Q: The target is a DUF2789 domain-containing protein from Pseudomonadota, possibly just one domain of it: MDQTVHPFSELFAQLGLPDDEASIRAFIAEHAPLPDDVRLEEAPFWTPAQAQLLREERIEDADWIVVIDQLNVAMHATPDP

The starting binder is a 117-residue nanobody: QVQLQESGGGLVEAGGSLRLSCLGSGLTDDDYLIGWFRQAPGKEREFVASIRLSGGSTNYADSVKGRFTISRDNAKNTVYLQMSSLKPEDTAVYYCAGWSYYNPTVWGQGTQVTVSS

Modelled complex:
Amino acid sequence: MDQTVHPFSELFAQLGLPDDEASIRAFIAEHAPLPDDVRLEEAPFWTPAQAQLLREERIEDADWIVVIDQLNVAMHATPDP
Amino acid sequence: QVQLQESGGGLVEAGGSLRLSCLGSGLTDDDYLIGWFRQAPGKEREFVASIRLSGGSTNYADSVKGRFTISRDNAKNTVYLQMSSLKPEDTAVYYCAGWSYYNPTVWGQGTQVTVSS
Repeated sequence: MDQTVHPFSELFAQLGLPDDEASIRAFIAEHAPLPDDVRLEEAPFWTPAQAQLLREERIEDADWIVVIDQLNVAMHATPDP
Repeated sequence: QVQLQESGGGLVEAGGSLRLSCLGSGLTDDDYLIGWFRQAPGKEREFVASIRLSGGSTNYADSVKGRFTISRDNAKNTVYLQMSSLKPEDTAVYYCAGWSYYNPTVWGQGTQVTVSS
């Protein structure tokens, strides 16, 4: 039915980050929420290579568009009070 | 096991309105985001709107801000996408999606929205 959609673990591995569930949750908890005017690829905590990957994959690689957009949304979500 | 079932698609004239529904079952993780992606023929699937199940935080693609509103009815486990001021470029298959920090994305079956001029 559905096409392959990359999980967050594959995206984190591509970024050179720890890709287990606890590490992913900690990363998001540490950096979210991003300001509304800061896109995911613009965040200051990326290396230049990481920022480039996010920018290029989002524009040019259909396999990664969805998961990158999903991370962007998760990074802009307001944590529960 | 999260399951999503969309409804509400159809044919509508430009400038019109349409409301999509996404009925969720098995939503036991408060970390879930529920949202909508759309895919026009020959184009990539693109993000439209999302709502976080806990706290209700919403996010919208720039192309739909001010025209689309996402909301949730907690009592019915249903997420709505109210689409207004529809344009022909909004024509696409709209997919409900659920995702979290680690679990694979769950997709609905897709519902066709066609906006005629």

How does it sit on the target?

A: Every structure and binding outcome here is computed, not measured. Numbering runs sequentially along each chain, with no antibody scheme.

The binder's Leu33, Phe37, Phe47, Trp99 and Trp107 cover a helical stretch of the target bearing Val66, Gln70, Val73 and Ala74, and binder Thr105 hydrogen-bonds to that glutamine. In CDR3, Tyr101 and Tyr102 rest against the target between Asp20 and Ile28. CDR1 aspartates form salt bridges with target Arg25, while CDR2 reaches target Ala77, Thr78 and Asp80.

Q: The first step changes binder leucine 33 to methionine and arginine 52 to lysine. Is it worth pursuing?

A: No, it is predicted to bind worse, so the parent sequence, meaning the best design so far, stays. Leu33 touches target Ala74, and Arg52 pairs with target Asp80. The variant cannot be placed reliably, so its contacts offer no explanation.

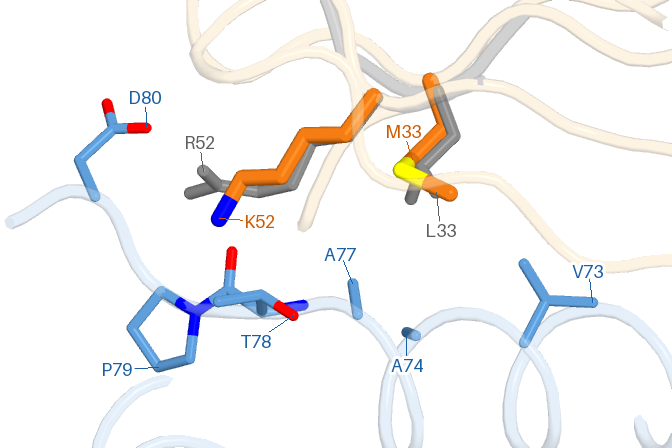
Leucine 33 to methionine and arginine 52 to lysine are overlaid on the parent pose near target Ala74 and Asp80, with old side chains gray, new ones orange and target residues blue. In every panel, a dashed line is a polar contact in that particular model; the text follows the consensus of the predictions, so the two can differ.

Q: True or false: changing serine 50 to alanine and asparagine 59 to tyrosine would outperform the parent sequence.

A: True, predicted binding improves, and both replacements carry forward. Position 50 only grazes target Val73 either way. Where Asn59 hardly reaches the target, Tyr59 lies against its Val73 and His76 and hydrogen-bonds to its Asn72. That fuller coverage plausibly helps, though the pose also shifts, adding contacts from binder Arg52 and Tyr101.

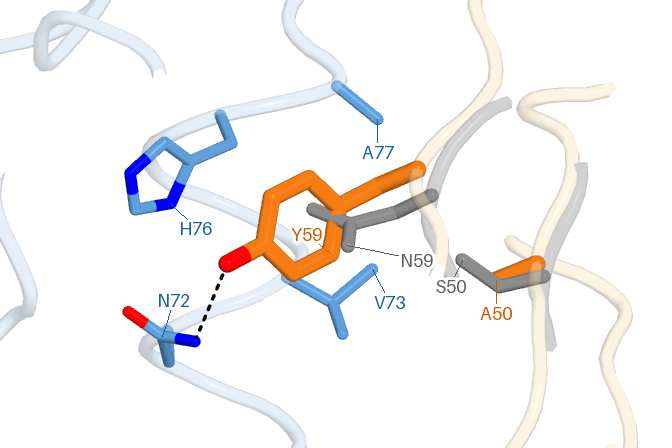
Serine 50 to alanine and asparagine 59 to tyrosine appear beside target Asn72, Val73 and His76.

Q: Can serine 57 to glutamate with threonine 105 to valine be regarded as beneficial?

A: No, the pair is predicted to be highly detrimental. Ser57 hydrogen-bonds to the backbone of target Thr78, and Thr105 to target Gln70. No dependable pose emerges, but valine lacks threonine's hydroxyl, which may contribute.

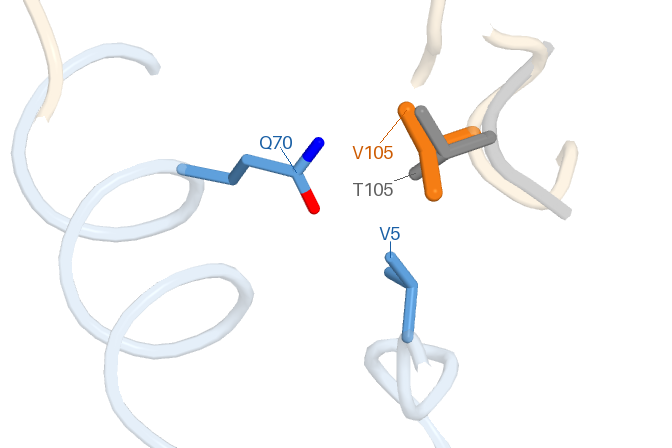
Threonine 105 to valine is overlaid on the parent pose near target Val5 and Gln70.

Q: How would alanine 50 to leucine and tryptophan 99 to serine change the interaction?

A: They are expected to weaken it greatly, leaving the binder's position uncertain. Trp99 contacts target Phe8, Gln70 and Val73 and hydrogen-bonds to the Gln70 backbone. Serine cannot cover that surface, and leucine may crowd target Val73.

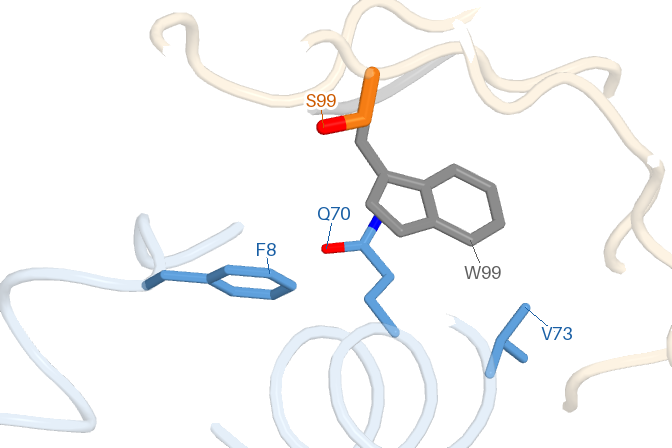
Tryptophan 99 to serine is overlaid on the parent pose near target Phe8, Gln70 and Val73.

Q: Is the binder worse after changing alanine 50 to serine and tyrosine 101 to arginine?

A: Yes, predicted binding is far worse, with no trustworthy placement. Ser50 is accommodated in the starting design, so suspicion falls on arginine. It replaces a ring lying against target Phe8, Arg25 and Ile28, and its charge could repel that Arg25.

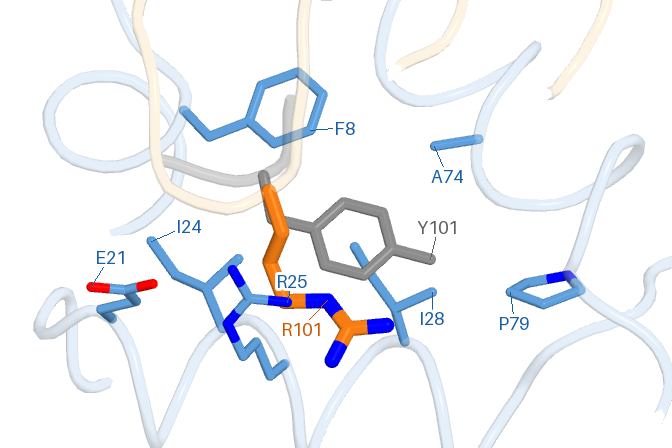
Tyrosine 101 to arginine is overlaid on the parent pose near target Phe8, Arg25 and Ile28.

Q: Is arginine 52 to histidine with serine 57 to arginine worth pursuing?

A: Yes, it is predicted to bind better and becomes the parent sequence. His52 gives up a hydrogen bond to the backbone of target Ala77 but nestles against Ala77, Thr78 and Pro79. Arg57 bonds to the target backbone at His76 instead of Thr78 and reaches Pro79. Binder Tyr101 also gains a hydrogen bond to target Thr78. Together, the replacements seem to fit the end of this helix better.

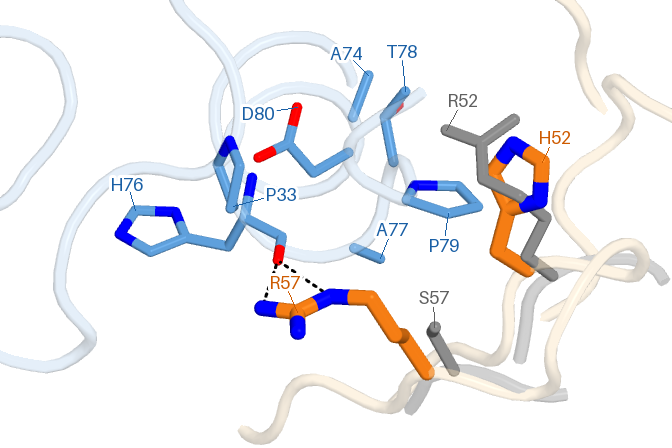
Arginine 52 to histidine and serine 57 to arginine appear beside target His76, Ala77, Thr78 and Pro79.

Q: True or false: alanine 50 to aspartate with arginine 57 to glutamate would outperform the parent sequence.

A: False, it is predicted to underperform badly, and its pose is unreliable. Aspartate would bring a charge beside the target's nonpolar Val73, while glutamate cannot donate arginine's hydrogen bond to the backbone of target His76. Either could be costly.

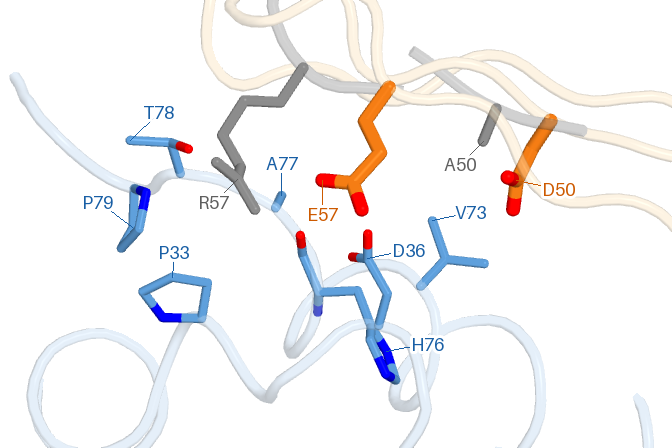
Alanine 50 to aspartate and arginine 57 to glutamate appear with target Val73, His76 and Pro79.

Q: Can histidine 52 to serine with tyrosine 101 to tryptophan be considered beneficial?

A: No, the modelled effect is strongly detrimental. Ser52 only skims the target's Ala77 and Pro79. Trp101 still meets target Arg25 and Ile28 and adds Phe8, but loses the bond to Thr78, while binder Tyr102 leaves target Asp20 and Ile24. A new salt bridge from binder Arg57 to target Asp36 apparently cannot compensate.

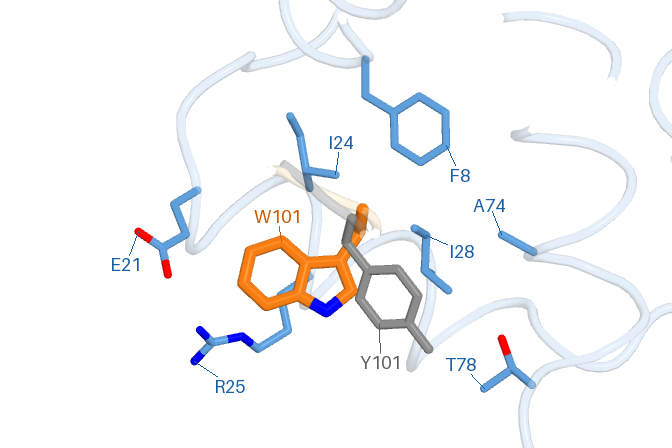
Tyrosine 101 to tryptophan appears among target Phe8, Arg25, Ile28 and Thr78.

Q: How would tyrosine 59 to glycine and tyrosine 101 to phenylalanine affect the interaction?

A: They are predicted to weaken it sharply, with no settled pose. Glycine removes the side chain covering target Val73 and His76, and phenylalanine lacks the hydroxyl for bonding to target Thr78. This step cannot separate the two losses.

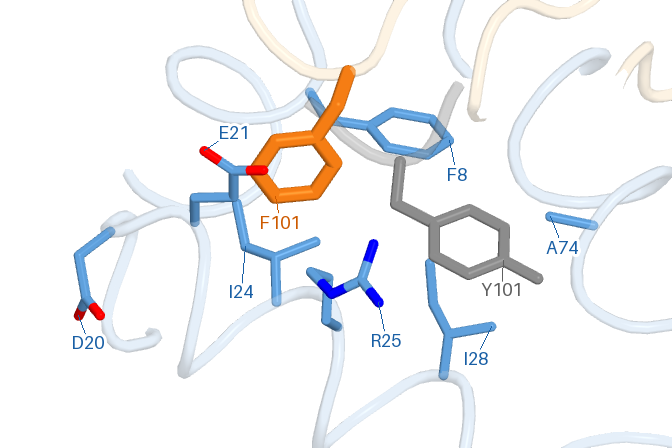
Tyrosine 101 to phenylalanine appears near target Arg25, Ile28 and Ala74.

Q: Is binding worse after changing leucine 33 to methionine and serine 100 to alanine?

A: No, it is predicted to be about the same, and the parent sequence stays. Met33 touches target Val73 as well as Ala74, while position 100 remains at the fringe of target Phe8. Binder Ala50 and Tyr101 also gain contacts, without evident benefit.

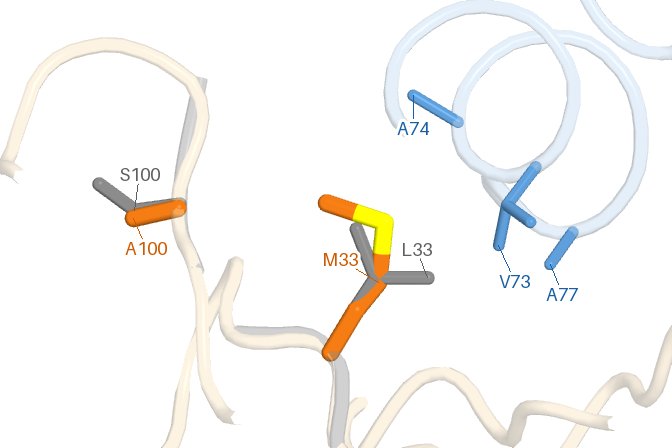
Leucine 33 to methionine and serine 100 to alanine appear with target Val73, Ala74 and Ala77.

Q: Is histidine 52 to tryptophan with threonine 105 to glutamine worth pursuing?

A: No, computed binding is worse. Gln105 keeps the bond to target Gln70 and adds one to the backbone of target His6. However, Trp52 leaves target Thr78 and Pro79 for Ala74, which binder Leu33 no longer touches, and binder Tyr101 loses its bond to Thr78. The bulky ring may be disturbing its neighbours.

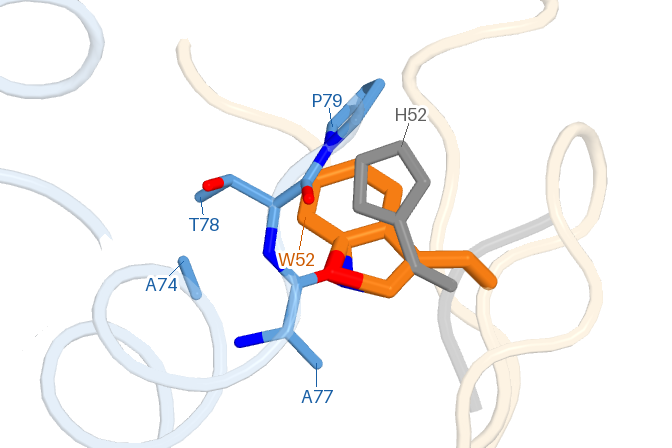
Histidine 52 to tryptophan appears beside target Ala74, Ala77, Thr78 and Pro79.

Q: True or false: alanine 50 to glycine with threonine 105 to asparagine would beat the parent sequence.

A: False, it is expected to bind far worse, and its orientation is unresolved. Glycine removes a methyl group near target Val73 and may loosen the binder's strand. Asparagine is polar but may have the wrong shape to preserve the bond to target Gln70.

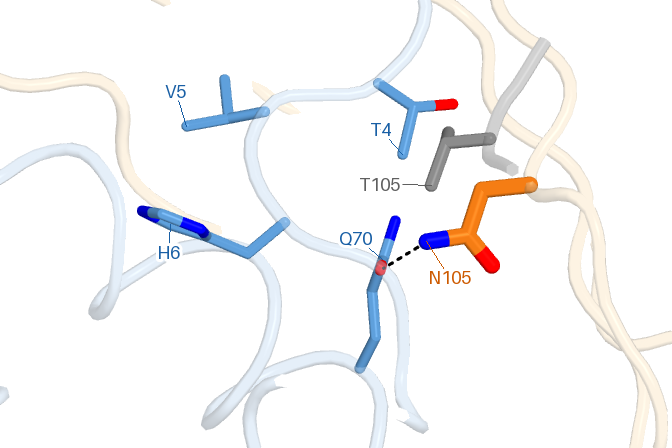
Threonine 105 to asparagine appears near target Val5, His6 and Gln70.

Q: Can leucine 33 to valine with arginine 57 to serine be regarded as beneficial?

A: No, it is predicted to be detrimental. The shorter Val33 loses target Ala74, and Ser57 bonds to the target backbone at Thr78 but no longer rests against Ala77 or Pro79. Binder His52 trades target Thr78 and Pro79 for Val73. Thinner coverage of the helix end is a plausible cause.

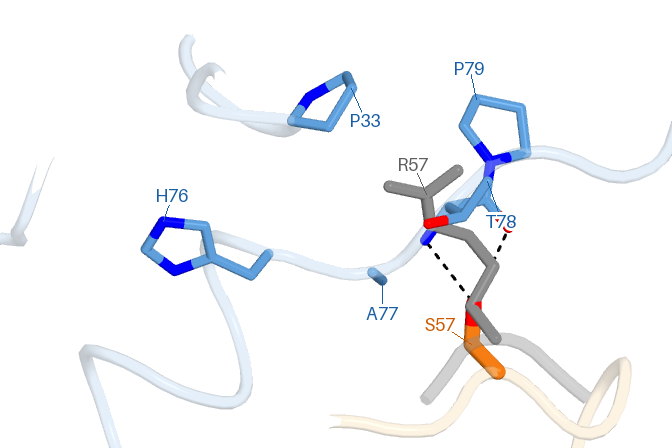
Arginine 57 to serine appears beside target His76, Ala77, Thr78 and Pro79.

Q: How would histidine 52 to threonine and tryptophan 99 to leucine change the interaction?

A: They would greatly weaken predicted binding, and no convincing pose remains. The step removes one ring from target Ala77 through Pro79 and another from target Phe8, Gln70 and Val73. Smaller side chains probably cover less, and leucine's cannot hydrogen-bond.

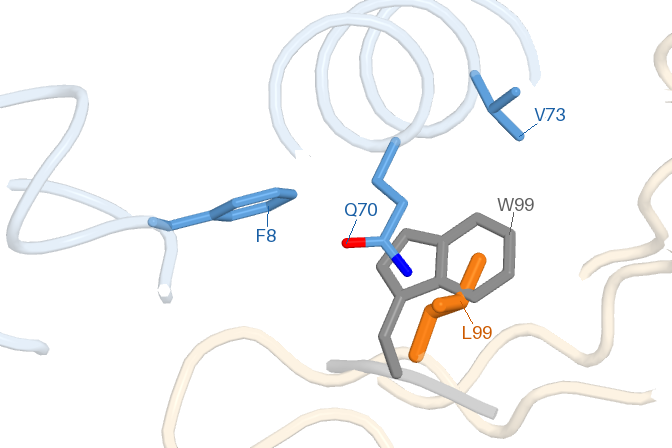
Tryptophan 99 to leucine is overlaid on the parent pose near target Phe8, Gln70 and Val73.

Q: Is the binder worse after changing tyrosine 102 to glutamate and threonine 105 to valine?

A: Yes, much worse in the prediction, with its placement in doubt. Tyr102 lies along target Asp20, Glu21 and Ile24, where glutamate would face like charges. Valine would also forfeit the bond to target Gln70, so both may hurt.

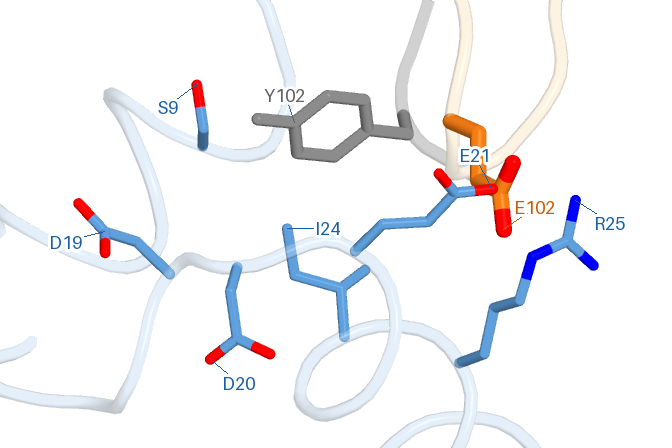
Tyrosine 102 to glutamate is overlaid on the parent pose near target Asp20, Glu21 and Ile24.

Q: Is leucine 33 to methionine with tyrosine 59 to leucine worth pursuing?

A: Yes, it is predicted to bind better and becomes the parent sequence. Leu59 fits against target Asn72, Val73 and His76, so tyrosine's hydrogen bond appears dispensable. Binder Met33 and Ala50 close in on target Val73, and Tyr101 gains target Ala74, though Phe37 loses target Gln70. Met33 brings no gain when paired with Ala100, which suggests that leucine or this particular combination matters.

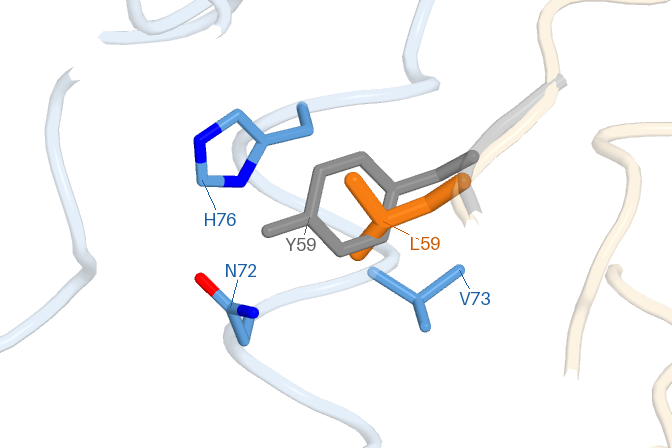
Tyrosine 59 to leucine appears against target Asn72, Val73 and His76.

Q: True or false: aspartate 29 to proline with alanine 50 to leucine would outperform the parent sequence.

A: False, predicted binding falls far short, without a credible pose. Asp29 now only brushes target Arg25, though proline could distort CDR1. Ala50 already sits against target Val73, probably leaving little room for leucine.

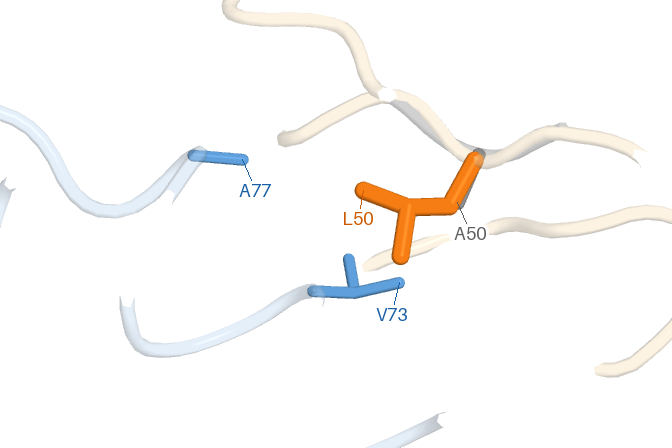
Alanine 50 to leucine is overlaid on the parent pose near target Val73 and Ala77.

Q: Can alanine 50 to valine with threonine 105 to isoleucine be considered beneficial?

A: No, it is computed to be severely detrimental, and the arrangement is uncertain. Branched valine may crowd target Val73, and isoleucine has no hydroxyl to offer target Gln70.

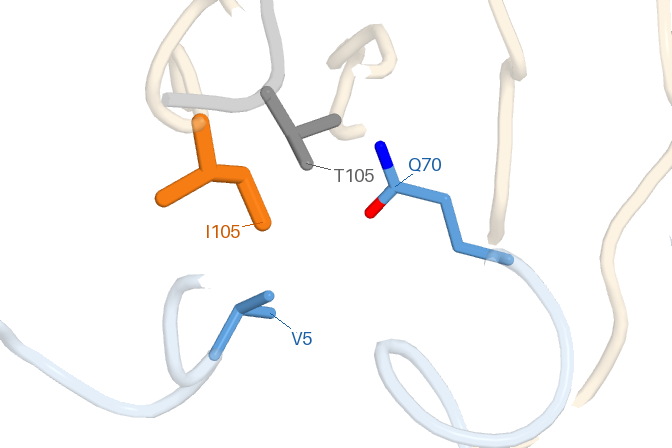
Threonine 105 to isoleucine appears near target Val5 and Gln70.

Q: Which design comes out best overall?

A: It is the one carrying leucine 33 to methionine, serine 50 to alanine, arginine 52 to histidine, serine 57 to arginine and asparagine 59 to leucine. It is predicted to bind far better than the start, with moderate confidence in its interface.

Its sequence is: QVQLQESGGGLVEAGGSLRLSCLGSGLTDDDYMIGWFRQAPGKEREFVAAIHLSGGRTLYADSVKGRFTISRDNAKNTVYLQMSSLKPEDTAVYYCAGWSYYNPTVWGQGTQVTVSS

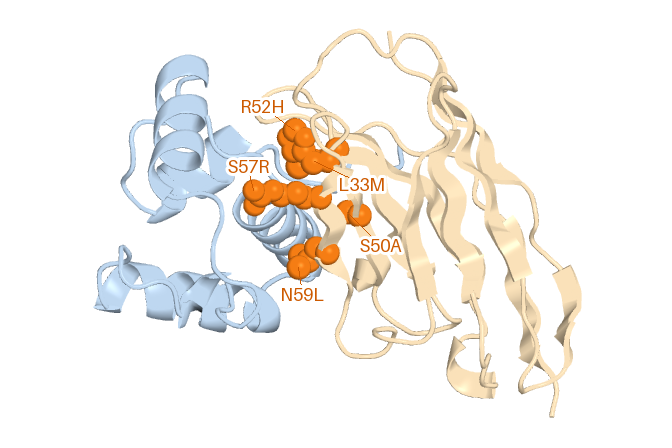
The final complex shows the target in pale blue and the binder in pale orange, with side chains that differ from the start as orange spheres.

Q: What does this target want from a binder?

A: The predictions favor snug nonpolar coverage around target Val73 and Ala74, supplied by binder Met33, Leu59, Trp99 and a small Ala50, with framework aromatics along the same helix. They favor binder His52 and Arg57 at the helix end, tyrosines at 101 and 102 against the target's Asp20 to Ile28 stretch, and Thr105 hydrogen-bonded to target Gln70.

They disfavor variants that shrink binder Trp99, replace either of those tyrosines, or put a larger side chain, an acid or glycine at position 50. Variants with glutamate at 57 or a replacement for Thr105 also fare poorly. Because every step pairs two replacements, these preferences for individual positions remain inferences.